Substitutions in a minibinder against a C-type lysozyme inhibitor domain

The starting design is a 72-residue minibinder of six strands, modelled against a C-type lysozyme inhibitor domain-containing protein from Alphaproteobacteria. All structures and outcomes here are computed predictions of the interface, with no experiment behind them.

Target sequence: MRFTLTALTCLALALPVNAETTVNLSLGAVDSIETMTYTCDAAAPLRVQYVNAGENALALTNINGTPRIFVNVVSGSGARYVSGADTLSTKGTTALLENQMDETKVLCEQSSDMLQE

Starting design: SSTLTWTLTQKDGSIVSVIRIVDDDKNLTLTITVVSKKPPKIEESEIGKGIYELKITFSDGSESYMNFRRDN

Modelled complex:
Amino acid sequence: MRFTLTALTCLALALPVNAETTVNLSLGAVDSIETMTYTCDAAAPLRVQYVNAGENALALTNINGTPRIFVNVVSGSGARYVSGADTLSTKGTTALLENQMDETKVLCEQSSDMLQE
Amino acid sequence: SSTLTWTLTQKDGSIVSVIRIVDDDKNLTLTITVVSKKPPKIEESEIGKGIYELKITFSDGSESYMNFRRDN
């Protein structure tokens, strides 16, 4: 009877150890939160949450599956929010999303048909 | 309190979660969490009086930025 020695190689599979890195930003007391939905020319609808807290005025949105946080800057007319090379400019029911690198512009109008109740 | 969460998968496979939290005292916190095989580089710098920039550098060299103000 032949005895076959099977070498059991215990490959220690190093389980991938994921790092979890967390940053907390304390931005002040909230004065207002308002959500606006826009219909945009040749683009997906835009849903923007406008948050005013202390000296921060933010526009929180999702563009093409990417969360974006726009920060208000001084403007002579309406409101202007910046995130990198993108600018979101609002006046009345109109929002204009611009990219300063490629000069694209997307014009959006507030949608009233999202308020059915 | 109220919360709102965005989650995005980066091209390097990192998962970024952004959580907007308004606590019972009406204070706003943004919590940004990155789960990744290699830790990202996270830098915060003051770019003006009371104006800060958070920069996240992922393992593939891509970067994400956010500017914010802090109350004194």

Binder strand 3, from K26 to S36, runs antiparallel to the target segment from A19 to V30, joined to it by backbone hydrogen bonds. From strands 1 and 2, binder W6 rests against target L60 and P67, and binder R20 hydrogen-bonds to target Q49. On strand 6, binder M66 and F68 together cover target L25, L27 and I69. This design is the current lead until another scores above it.

1. L30M scores below the current lead. Binder L30, on strand 3, pairs its backbone with target L25 and leans against target L27, whereas the methionine design cannot be placed reliably. A branched leucine may fill this hydrophobic site better than a longer, more flexible chain.

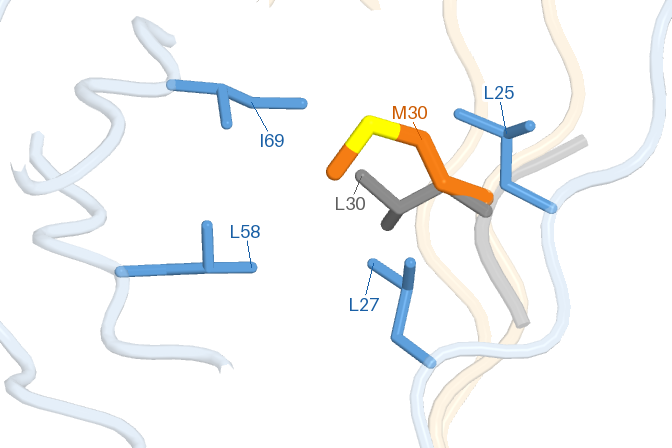
L30M, with the old side chain in gray, the new one in orange, and target L25, L27, L58 and I69 in blue. Dashes in these pictures mark polar contacts in a single prediction; a bond that most other predictions lack is treated as absent in the text.

2. With I32L, predicted binding is greatly reduced. Binder I32 shares backbone hydrogen bonds with target V23, and the docking becomes uncertain once it is replaced. The two side chains are isomers, so shape is the likely cause: isoleucine branches at the beta carbon, which suits a strand.

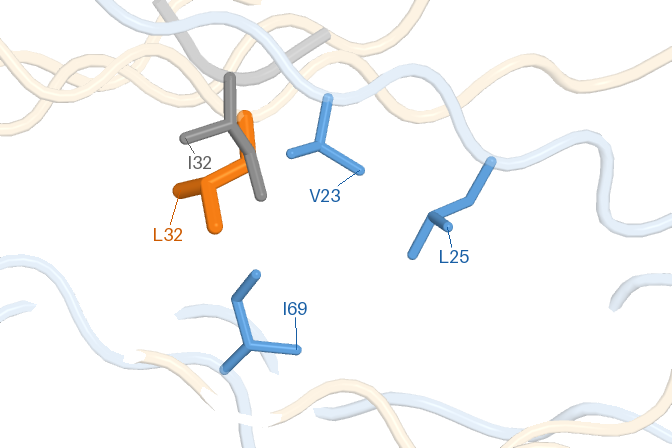
I32L beside target V23, L25 and I69.

3. R69E/R70D comes out far behind in the prediction. Binder R69, on strand 6, lies against target E55 and bonds through its backbone to target N56, while the loop residue R70 only grazes target L25. No dependable complex emerges. The new acids may repel target E55, though their effects cannot be separated.

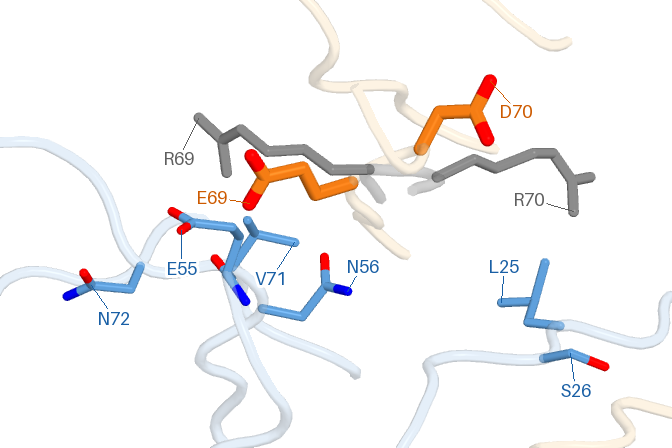
R69E/R70D with target L25, E55, N56 and N72.

4. Predicted affinity is lower for S36D. Binder S36 ends the strand pairing opposite target A19, and the variant's position is unresolved. Aspartate is a poor strand former and may fray this end.

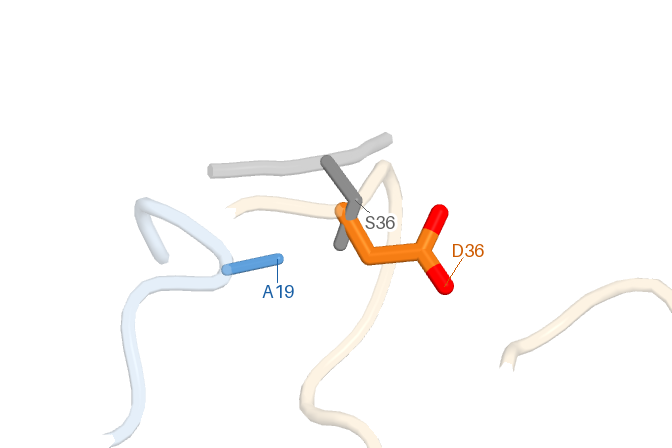
S36D opposite target A19.

5. L30Q is far inferior by the score. Leucine's contacts with target L25 and L27 give way to an uncertain arrangement. Glutamine resembles methionine in length but is polar, so its larger penalty suggests that hydrophobicity matters here as well as shape.

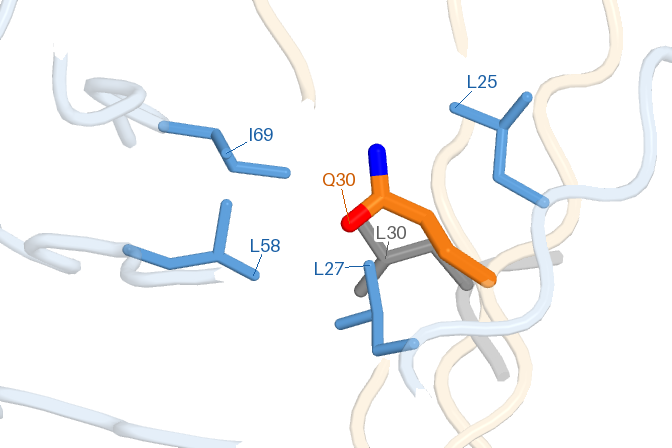
L30Q among target L25, L27, L58 and I69.

6. T29Y scores far below the current lead. Binder T29, on strand 3, only brushes target N24, L25 and S26, yet the tyrosine design finds no reliable placement. Such light contacts do not explain the loss, although a bulky ring might crowd the paired strands.

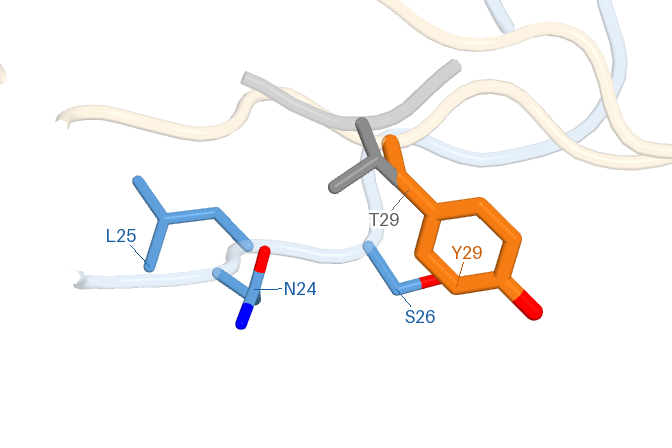
T29Y alongside target N24, L25 and S26.

7. K37F reduces predicted binding. Binder K37 sits in a loop at the fringe of target V17 and N18, and the variant's docking is unclear. A probably exposed site may suit lysine better than an aromatic ring.

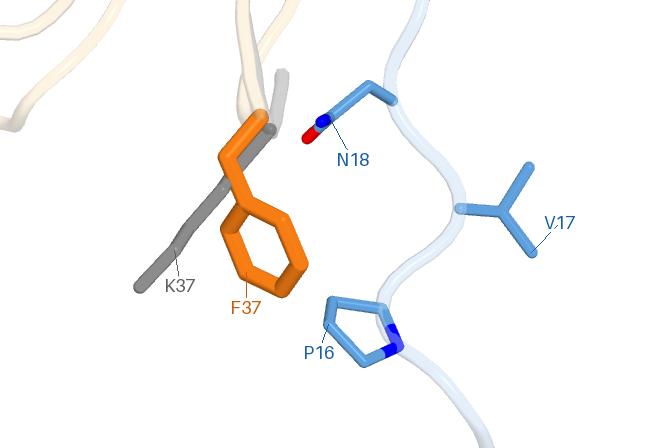
K37F laid onto the earlier design's pose, near target P16, V17 and N18.

8. V22A/V34K gives a much lower predicted affinity. Binder V22, on strand 2, touches target V30, and binder V34 pairs its backbone with target T21. The new complex is poorly defined. Alanine offers less hydrophobic surface, and lysine removes beta branching from the paired strand; either could be responsible.

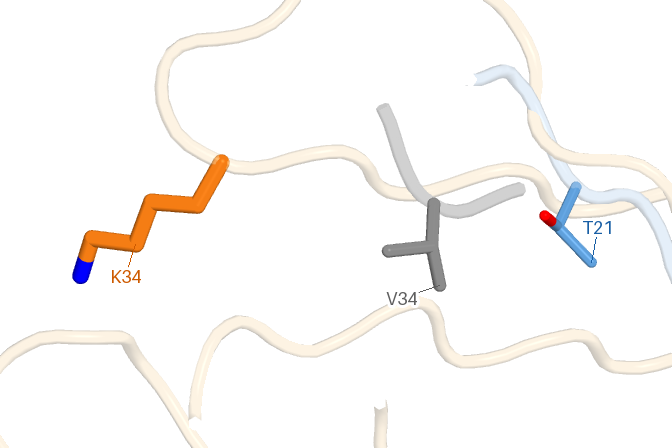
V34K laid onto the earlier design's pose, beside target T21.

9. L4M/L8P falls far behind in the prediction. On strand 1, binder L4 scarcely reaches target Q49, while binder L8 rests on target T66 and P67. The variant has no trustworthy placement. Proline lacks an amide hydrogen and could break the strand, but its effect is not isolated from the methionine's.

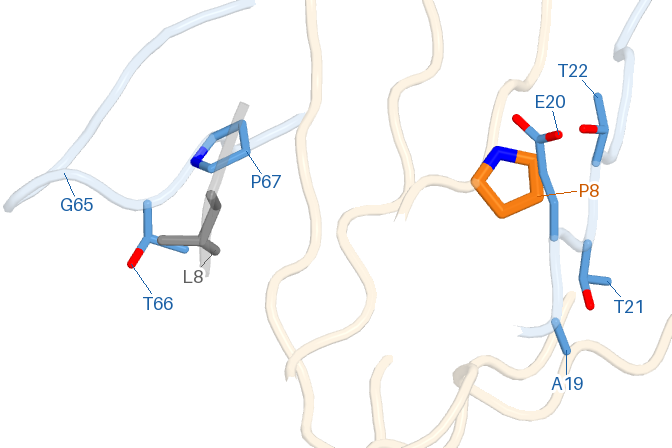
L8P laid onto the earlier design's pose, with target A19 to T22 and G65 to P67.

10. L4E/V16L scores far above the current lead and replaces it. Binder E4 hydrogen-bonds to target Q49, as a leucine side chain cannot, and binder L16, on strand 2, reaches target P67 where valine had no lasting partner. Elsewhere, binder Q10 and E53 gain hydrogen bonds to target T66 and G84, while binder T33 loses its bond to target T22. Both substitutions plausibly match their neighbours better, and neither earns sole credit.

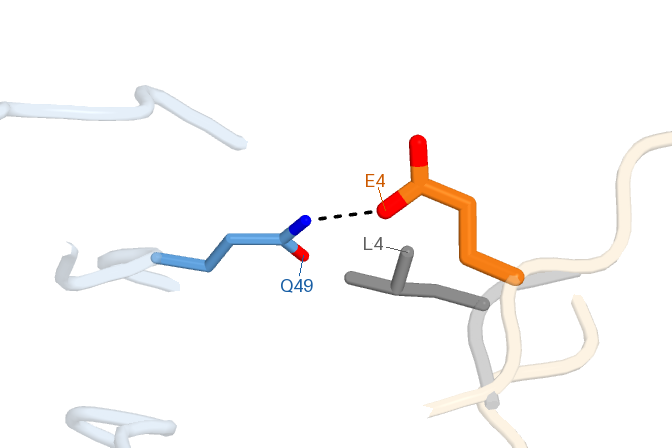
L4E beside target Q49.

11. With P40Y, predicted binding is sharply reduced. Binder P40 sits against target T21, whereas tyrosine makes no persistent contact, and more distant interactions lapse, including binder F68 with target L27. Proline's rigid ring may hold this loop in a useful shape.

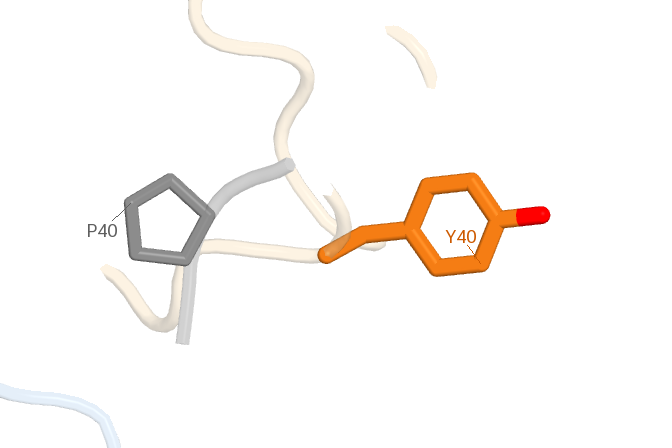
P40Y, with the old binder laid onto the new pose and no target residue near enough to draw.

12. R20L is much inferior by the score. Binder R20 lies along target I33 and hydrogen-bonds to target Q49; leucine does neither, touching target L60 instead. The site appears to need arginine's reach and polar tip more than extra hydrophobic contact.

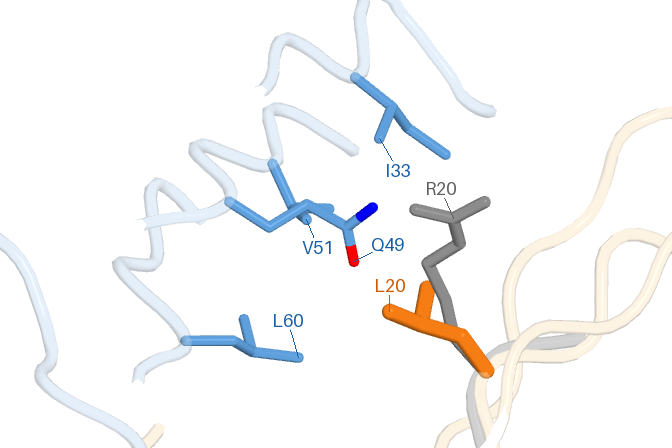
R20L with target I33, Q49, V51 and L60.

13. S64N leaves predicted binding essentially unchanged. On strand 6, asparagine keeps serine's hydrogen bond to the backbone of target P67 and adds another to target R68. However, binder Y65 parts from target R68, and binder Q10 from target T66. Gains and losses may cancel, and the current lead keeps serine.

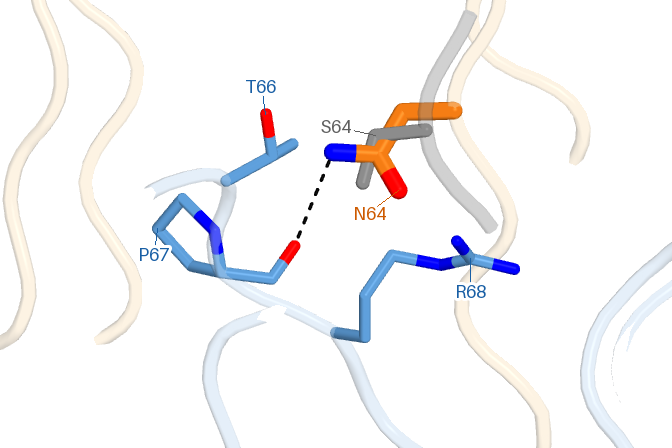
S64N beside target T66, P67 and R68.

14. I15S/M66L comes out behind in the prediction. Binder position 15, on strand 2, has no regular target partner in either form. Binder L66 retains methionine's contacts with target R68 and I69 but misses target P67. Its shorter reach could be the cause, as could a less stable strand with serine.

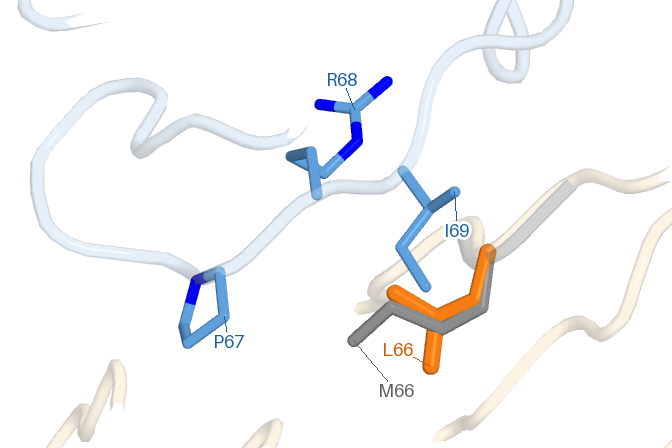
M66L against target P67, R68 and I69.

15. Predicted affinity is far lower for L28Q/I32V. Besides pairing their backbones with the target, binder L28 nestles against target L27 and A53, and binder I32 against target L25. The variant cannot be positioned with confidence. Added polarity and lost bulk may both weaken this hydrophobic seam.

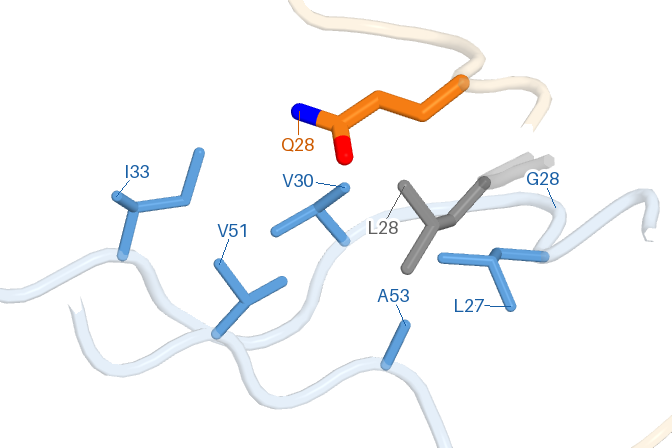
L28Q with target L27, G28, V51 and A53.

16. E4P scores far below the current lead. Binder E4 hydrogen-bonds to target Q49, and with proline the docking is uncertain. Proline removes the carboxylate and may also distort strand 1, so the result does not reveal the worth of that bond alone.

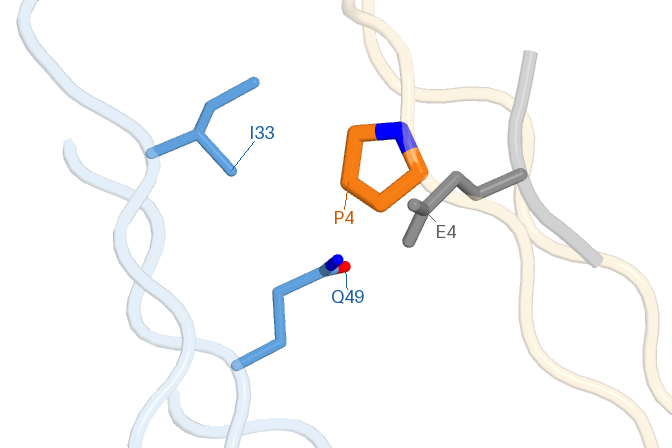
E4P near target I33 and Q49.

17. L8G improves predicted binding and is carried forward. Binder L8 contacts target N62, G65, T66 and P67, whereas glycine only skims G65 and P67. Other binder residues engage instead: W6 with target T61, the T7 backbone with target N62, and V18 with target P67. Some contacts lapse, including binder P39 with target A19. Removing the side chain may let strand 1 settle closer, without the backbone constraint of proline.

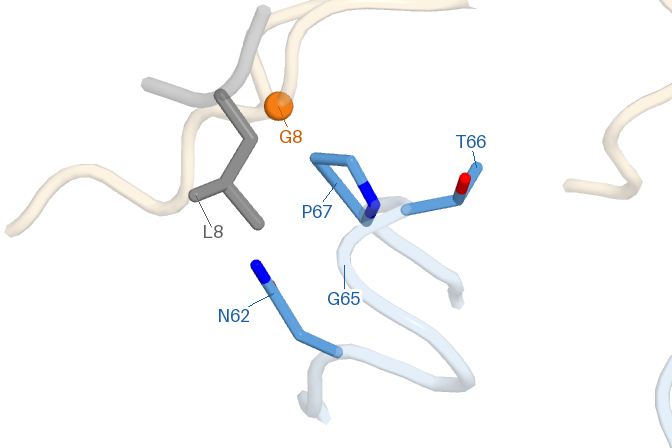
L8G beside target N62, G65, T66 and P67.

The best design overall carries L4E/L8G/V16L, scores far above the starting design and has a confidently predicted interface.

Final design: SSTETWTGTQKDGSILSVIRIVDDDKNLTLTITVVSKKPPKIEESEIGKGIYELKITFSDGSESYMNFRRDN

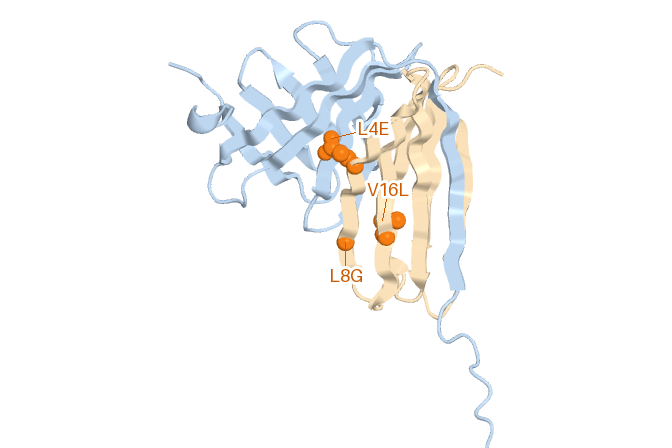
The final complex, with the target in pale blue, the binder in pale orange and the side chains that differ from the start as orange spheres.

The predictions favor a binder that pairs strand 3 with target A19 to V30 and covers the hydrophobic surface around target L25, L27 and I69. Binder L28, L30 and I32 supply branched aliphatic side chains there, supported by M66 and F68, and even conservative replacements at 30 and 32 score lower. In the final model, binder Y65 and N67 also pair their backbones with target I69.

Near target Q49, the predictions favor long hydrogen-bonding side chains: binder R20 and E4, the latter also forming a salt bridge with target R47 in the final model. Near target P67, they favor glycine at binder position 8 and, tested only together with E4, leucine at 16.

They disfavor designs that put proline in strand 1, polar residues in place of strand 3's hydrophobic ones, aspartate at binder position 36, aromatic rings at 29, 37 or 40, or paired acids at 69 and 70 near target E55.